# Mutating a minibinder against a Rhodococcus MarR regulator

The binder covered a largely polar surface, where serines and arginines projected from helices and from neighbouring strands and loops. This surface belonged to the target, a DNA-binding MarR family transcriptional regulator from Rhodococcus.

Target sequence: MQEMCSIHIVCSVHIPVGYRRAGSRMDGGKEWIDRRTGMDKPTHLIEFETMLLGRYLTMQVPRSKRDGSNLDRSAYTLLSRISIDGPMSIGELADAFGLDTSTLSRQTSSMLNSGLVERISDPEGGMARKFRITDEGARKLEAERADNIVGLGQVMEDWDPEDVATFASWLQRFNTDIERLAGRPWPRT

Starting minibinder, 67 residues: SDDDEELRRLYRNLLEEAEDYFDGNVDEEVLRFISSFARRVISSGEPLNSDEVLDLFFDEFFERFPR

Predicted starting complex, target first:
């Protein structure tokens, strides 16, 4: 079972403190201080809000079930990745998500049984088979995405459009920095 | 027989899962494990659905063949 939480984000930020490379000095307090001002960065504000965001995302506010179907969070993220990168093997998914291959075996097996993905031979001729999103998987992915966008519109109803765009740009920068530190870039279209 | 057909079908399905896990590199020990597991399920006579069988398989399989 996948054990992801906001602590994982915090752990990614703290990993450089405990790791030492030749010729560098690791001082737990100094990596957080902005050298331009000599003042601490207010990362405690980010830690607090990301802890709350993690809570709210796991609480899943019940949505009106217009068609009676939902895509769970793990399936949504796996299908999102496959939709962008094309067909992927168990090993490629495990590397992309930083999860055990056993976890991806269980998740892909579930998605196969639900008709969301299908097995194909590697188009490049490799030995590992790959999982390709089906038409039904693509339909459910887009429906879930649309529902998420509607929900965000409700949360941000009173926001000016420019503020929404600015928030998105800061979120993208934050996520990209996490991906760089983790070594797992997420492709963006 | 019906049991033979069911055994062959189950064996094939479990082999598909093992091949995905091992990138197509399934050795003889894995093949023997799958065959033994499938025979145990069929001979047990328990009314397990395919999801329940897969859960049992994965529990034993990942413990036996960790990566």
């Amino acid at each position: 079972m996948q054990e992801m939480c906001s602590i994982h984000i915090v752990c990614s930020v703290h990993i450089p403190v405990g790791y030492r490379r030749a010729g560098s000095r690791m001082d737990g307090g100094k990596e957080w201080i902005d050298r331009r001002t000599g003042m601490d960065k207010p990362t405690h504000l980010i830690e607090f809000e990301t802890m709350l965001l993690g809570r709210y995302l796991t609480m899943q506010v019940p949505r009106s079930k217009r068609d009676g179907s939902n895509l769970d969070r793990s399936a949504y993220t796996l299908l999102s990745r496959i939709s962008i990168d094309g067909p992927m093997s168990i090993g490629e998914l495990a590397d992309a998500f930083g999860l055990d291959t056993s976890t991806l075996s269980r998740q892909t097996s579930s998605m196969l049984n639900s008709g969301l993905v299908e097995r194909i031979s590697d188009p490049e001729g490799g030995m590992a088979r790959k999982f390709r999103i089906t038409d039904e998987g693509a339909r459910k992915l887009e429906a879930e995405r649309a529902d998420n966008i509607v929900g965000l519109g409700q949360v941000m109803e009173d926001w000016d459009p420019e503020d929404v765009a600015t928030f998105a740009s800061w979120l993208q920068r934050f996520n990209t920095d996490i991906e760089r530190l983790a070594g797992r870039p997420w492709p963006r279209t | 027989s019906d049991d033979d057909e069911e055994l062959r079908r189950l064996y094939r399905n479990l082999l598909e899962e093992a091949e995905d896990y091992f990138d197509g590199n399934v050795d003889e020990e894995v093949l023997r494990f799958i065959s033994s597991f499938a025979r145990r399920v069929i001979s047990s006579g328990e009314p397990l659905n395919s999801d329940e069988v897969l859960d049992l398989f994965f529990d034993e399989f990942f413990e036996r063949f960790p990566r």

The binder met the target through helix 1, the loop after it, and helix 3. Every structure and binding effect described here was computed, not measured. Each candidate was made from the running best, initially the starting design, and compared with it.

## Y21T + F62D

Binder Tyr21 rested against target Thr101 and Ser102, and binder Phe62 against target Ser102, Ser105 and Arg106. The candidate was predicted to bind far worse. It had no reliable placement, perhaps because small polar side chains could not replace the rings' broad surfaces.

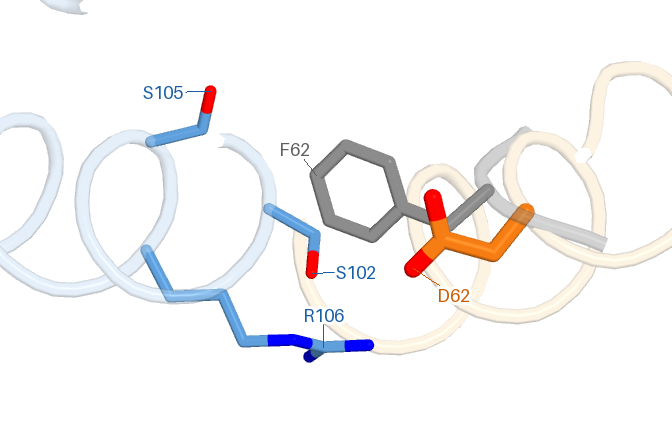
F62D overlaid on the earlier pose, with the old side chain gray, the new one orange, and target Ser102, Ser105 and Arg106 blue. Each close-up shows one of several predicted models, with close polar atoms joined by dashes; the text counts only contacts that most of the models share.

## E19K + D59S

Binder Glu19 and Asp59 formed salt bridges with target Arg129 and Arg106, respectively. Predicted affinity fell sharply. No convincing complex emerged, plausibly because both charge pairs were removed and lysine would repel the nearby arginine.

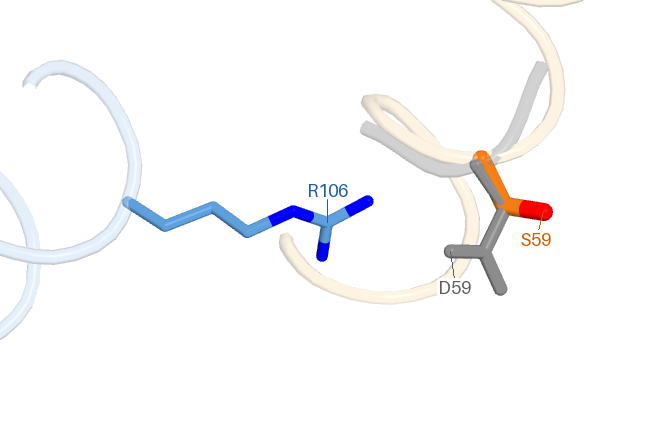
D59S overlaid on the earlier pose beside target Arg106.

## D23E + L56R

Binder Asp23, in the loop, lay against target Ala128, while binder Leu56 had no consistent target contact. This candidate came out far ahead in the prediction and became the running best.

Glu23 kept the old contact and added hydrogen bonds to target Ser89 and the backbone of target Gly91. Binder Glu16 also gained packing against target Arg119. Glutamate's extra methylene probably brought new partners within reach, although binder Arg56, still without a steady contact, may have contributed indirectly.

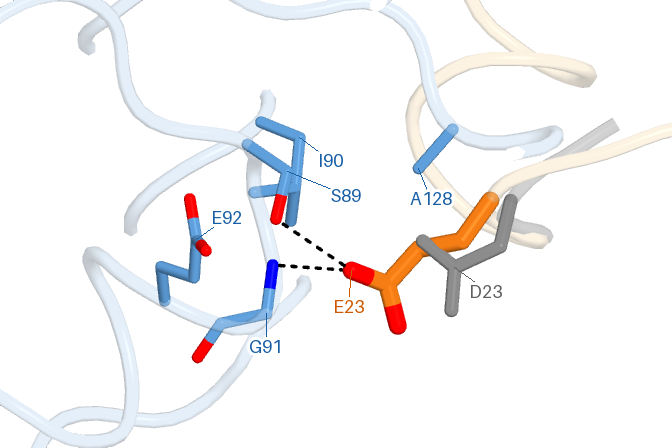
D23E with target Ser89, Gly91 and Ala128.

## E23W + F58M

Binder Glu23 held its new hydrogen bonds, and binder Phe58 lay across target Ser105, Arg106 and Ser109. By the model, the candidate was much less likely to bind. Its position was uncertain. Tryptophan could not accept hydrogen bonds as glutamate did, and flexible methionine may have replaced the ring poorly.

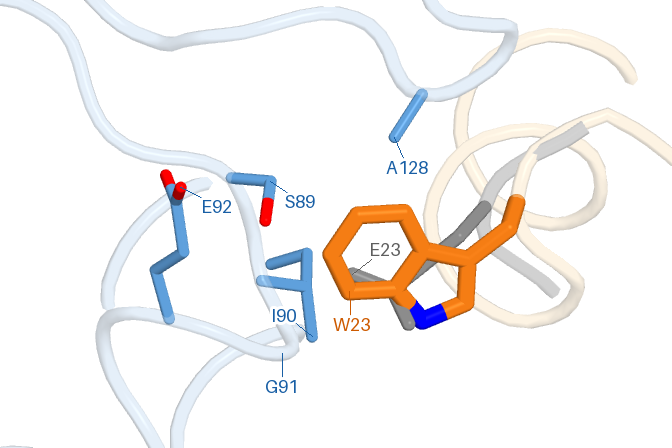
E23W overlaid on the earlier pose near target Ser89, Gly91 and Ala128.

## E16D + F58Y

Binder Glu16 packed against and formed salt bridges with target Arg119 and Arg129, while binder Phe58 covered target Ser105, Arg106 and Ser109. Predicted affinity fell steeply. Asp16 kept the salt bridges but lost packing against target Arg129, and Tyr58 lost it against target Ser109. Exact fit apparently mattered even when charge and aromatic character were preserved.

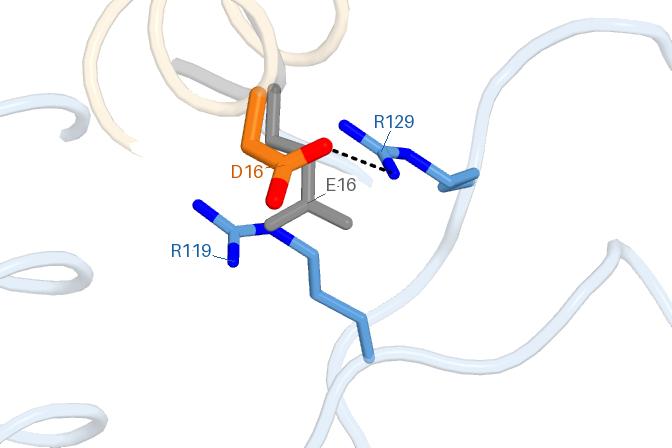
E16D with target Arg119 and Arg129.

## D20N + L54F

Binder Asp20 bridged target Arg119 and Arg129 and leaned on target Phe131; binder Leu54 grazed target Ser109 and Asn113. The pair came out far behind in the prediction.

Asn20 kept its packing and hydrogen-bonded to target Arg119, but the salt bridges were gone, and binder Phe54 remained marginal. Binder Glu16, Glu19 and Glu23 also lost polar contacts, suggesting that the charge at position 20 helped seat this whole stretch.

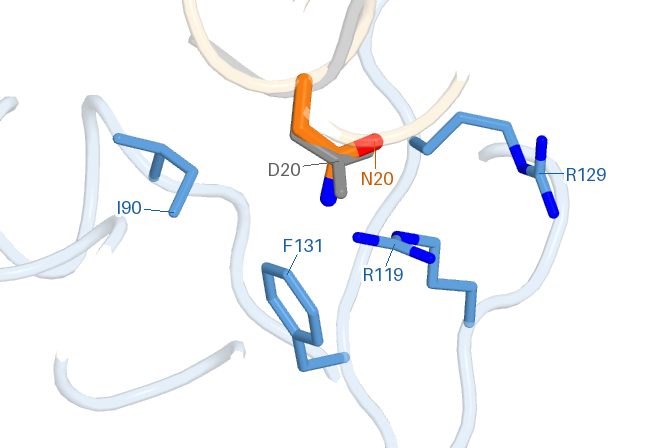
D20N with target Arg119, Arg129 and Phe131.

## D51S + D55F

Binder Asp51 had no steady partner on the target, and binder Asp55 only brushed target Arg106. The candidate was predicted to bind much worse, with no dependable pose. The sparse original contacts did not explain this.

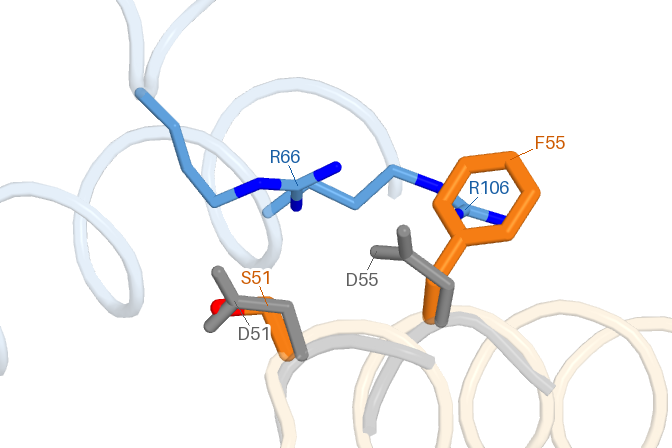
D51S + D55F overlaid on the earlier pose with target Arg66 and Arg106.

## E19Y + D20T

Binder Glu19 paired with target Arg129, and binder Asp20 with target Arg119 and Arg129. The model made binding far less likely.

Tyr19 only skimmed target Arg129. Thr20 hydrogen-bonded to target Arg119 and packed against target Ile90 and Phe131, while binder Glu16 lost its hold on Arg119 and its backbone hydrogen bond with Arg129. Neutral contacts seemed a poor exchange for charge pairing.

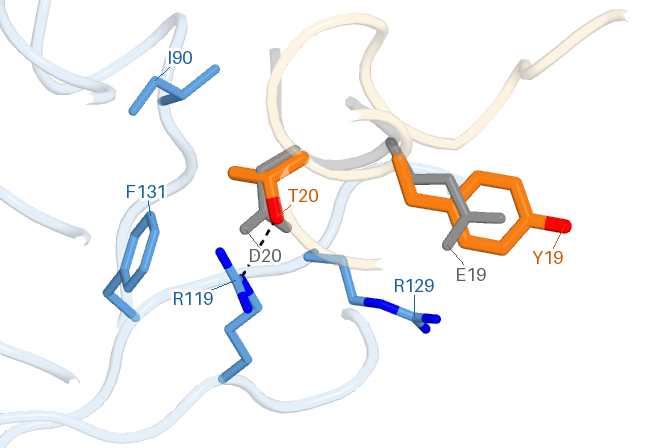
E19Y + D20T with target Ile90, Arg119, Arg129 and Phe131.

## E19L + D20E

Binder Glu19 and Asp20 shared target Arg129 as a salt-bridge partner. A large fall in predicted affinity followed their replacement, and the binder could not be placed reliably. Leucine removed a charge, and glutamate may have been too long for position 20; either could have been responsible.

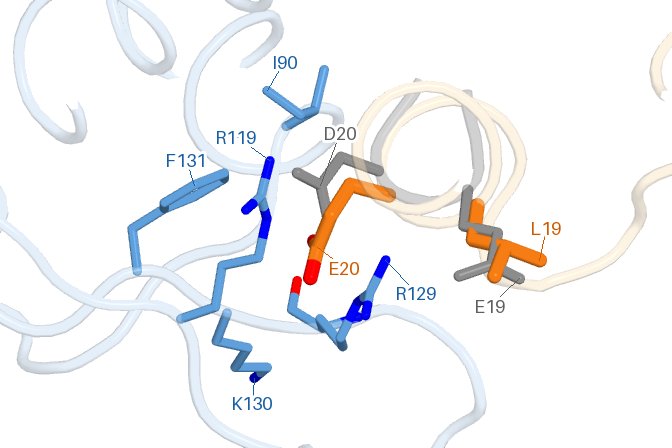
E19L + D20E overlaid on the earlier pose near target Arg119, Arg129 and Phe131.

## E17R + F62A

Binder Glu17 hydrogen-bonded to target Ser109 and paired with target Arg119, while binder Phe62 sat on the target helix around Ser105. The prediction put this candidate far behind, without a settled pose. Likely causes were repulsion between arginines and the space left by the missing ring.

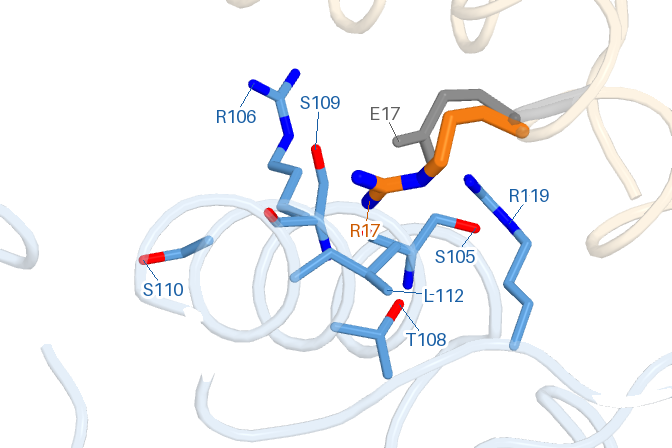
E17R overlaid on the earlier pose near target Ser109 and Arg119.

## D55N + F62L

Binder Asp55 lightly touched target Arg106, and binder Phe62 spanned target Ser102, Ser105 and Arg106. The candidate was predicted to bind worse. Asn55 kept the light touch, but Leu62 packed only against target Ser102, which suggested that leucine covered too little of the helix.

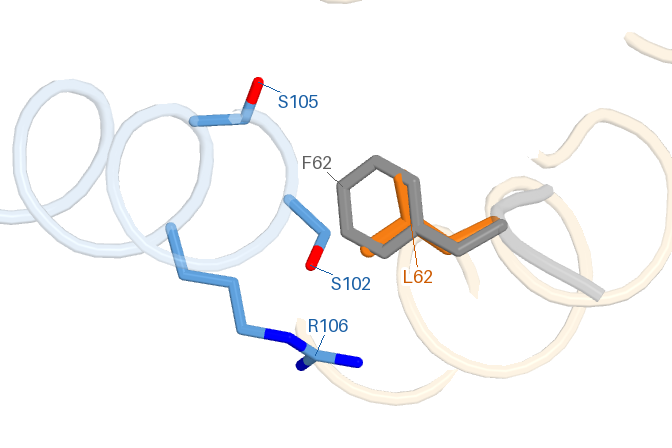
F62L with target Ser102, Ser105 and Arg106.

## D20W + R67Y

Binder Asp20 sat among target Arg119, Arg129 and Phe131, whereas the binder's terminal Arg67 scarcely reached target Thr101. Binding became much less likely, by the model. No trustworthy pose remained, possibly because bulky, neutral tryptophan suited neither the space nor its positive charge.

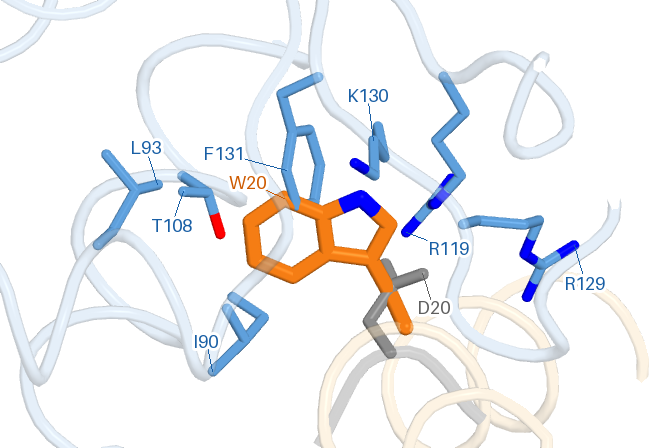
D20W overlaid on the earlier pose among target Arg119, Arg129 and Phe131.

## D51K + F58D

Binder Asp51 made no lasting target contact, while binder Phe58 pressed against target Ser105, Arg106 and Ser109. Predicted affinity fell. Asp58 packed only against target Arg106, binder Lys51 found no steady partner, and binder Glu17 lost its bonds to target Ser109 and Arg119. The ring may therefore have supported contacts on helix 1 as well as its own.

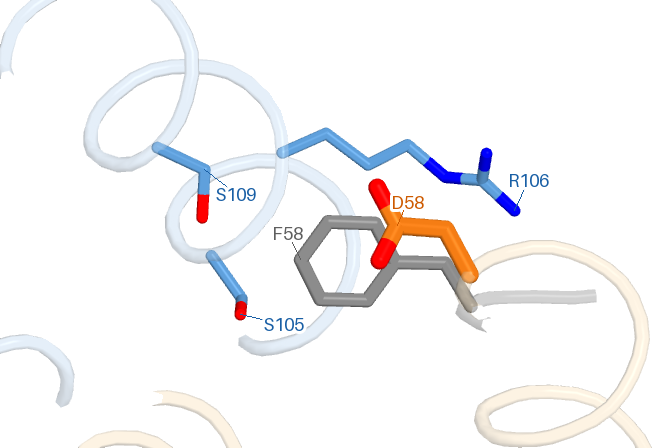
F58D with target Ser105, Arg106 and Ser109.

## Y21Q + F62N

Binder Tyr21 contacted target Thr101, and binder Phe62 covered target Ser102, Ser105 and Arg106. With amides replacing both rings, the candidate was predicted to bind far worse. Its placement was unresolved. As with Y21T + F62D, this polar patch appeared to favor aromatic packing over smaller polar groups.

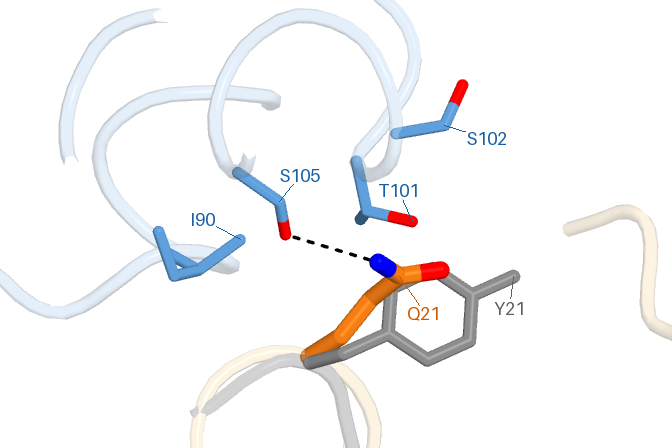
Y21Q with target Ile90, Thr101, Ser102 and Ser105.

## N25V + R67T

Binder Asn25 and Arg67 made glancing contacts with target Met127 and Thr101, respectively. The candidate finished far behind in the prediction. Val25 still grazed target Met127, Thr67 now brushed target Asp122, Gly126 and Met127, and binder Glu16 lost its backbone hydrogen bond with target Arg129. These modest changes did not readily explain so large a drop.

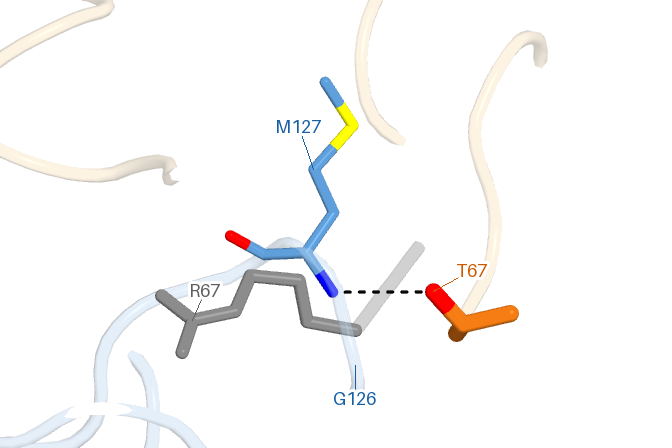
R67T, with the old binder overlaid on the new pose, beside target Gly126 and Met127.

## E23S + N25H

Binder Glu23 hydrogen-bonded to target Ser89 and Gly91, and binder Asn25 just reached target Met127. Predicted affinity fell a long way, and no clear binding arrangement emerged. Serine was probably too short to keep those bonds, though histidine's effect was not separated.

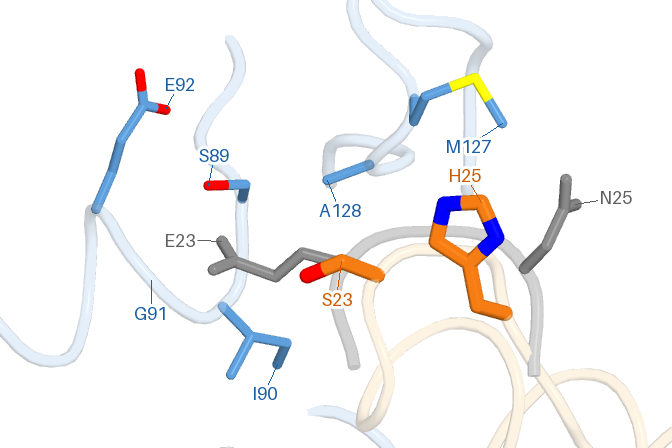
E23S + N25H with target Ser89, Gly91, Met127 and Ala128.

## L7V + D55N

Binder Leu7, in helix 1, had no consistent target contact, and binder Asp55 grazed target Arg106. This candidate was predicted to bind better and became the running best.

Val7 and Asn55 left those contacts essentially unchanged, so the interface did not explain the gain. D55N had come out behind alongside F62L, which pointed to the lost ring in that case, but neither mutation here was tested alone.

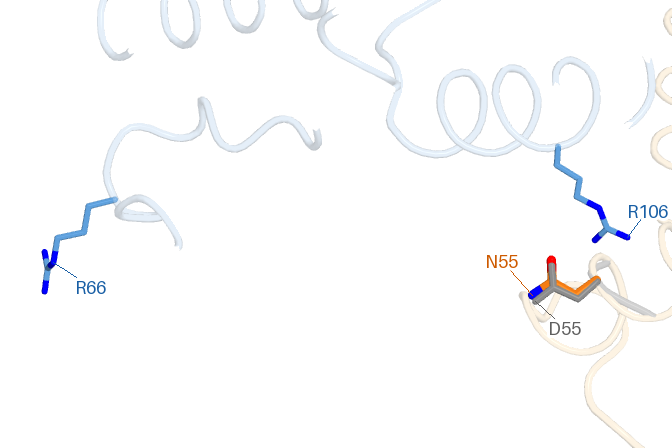
D55N with target Arg66 and Arg106.

## L7V + D23E + D55N + L56R

The overall best design carried these four mutations. It had a confidently modelled interface and was predicted to bind far better than the starting design.

Final sequence: SDDDEEVRRLYRNLLEEAEDYFEGNVDEEVLRFISSFARRVISSGEPLNSDEVLNRFFDEFFERFPR

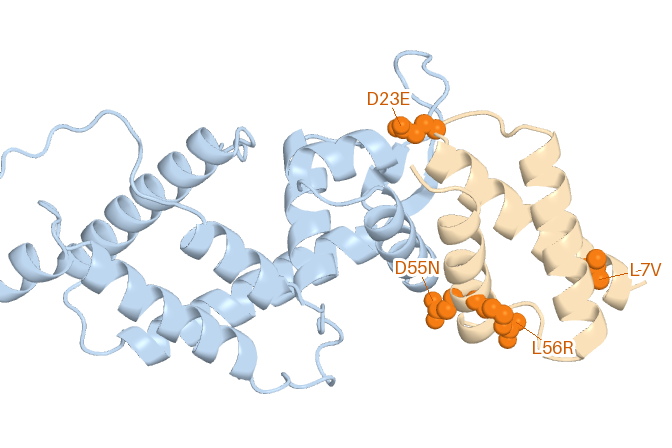
The whole final complex, with the target pale blue, the binder pale orange and the side chains that differ from the start as orange spheres.

## What the predictions favored

The predictions favored acidic side chains at binder positions 16, 17, 19 and 20, facing target Arg119 and Arg129, and at position 59, facing target Arg106. Length appeared to matter too, with glutamate preferred at 16, aspartate at 20, and glutamate at 23 to reach target Ser89 and Gly91. Binder Tyr21, Phe58 and Phe62 supplied aromatic cover for the target helix from Thr101 to Ser109.

Because mutations came in pairs, each preference remained an inference, and even lightly contacting positions could not be assumed safe to change. By the model, the changes to avoid were neutralizing or reversing the salt-bridging acids, putting bulky residues at 20 or 23, shortening Glu16 or Glu23, and exchanging the interface rings for smaller or more polar side chains.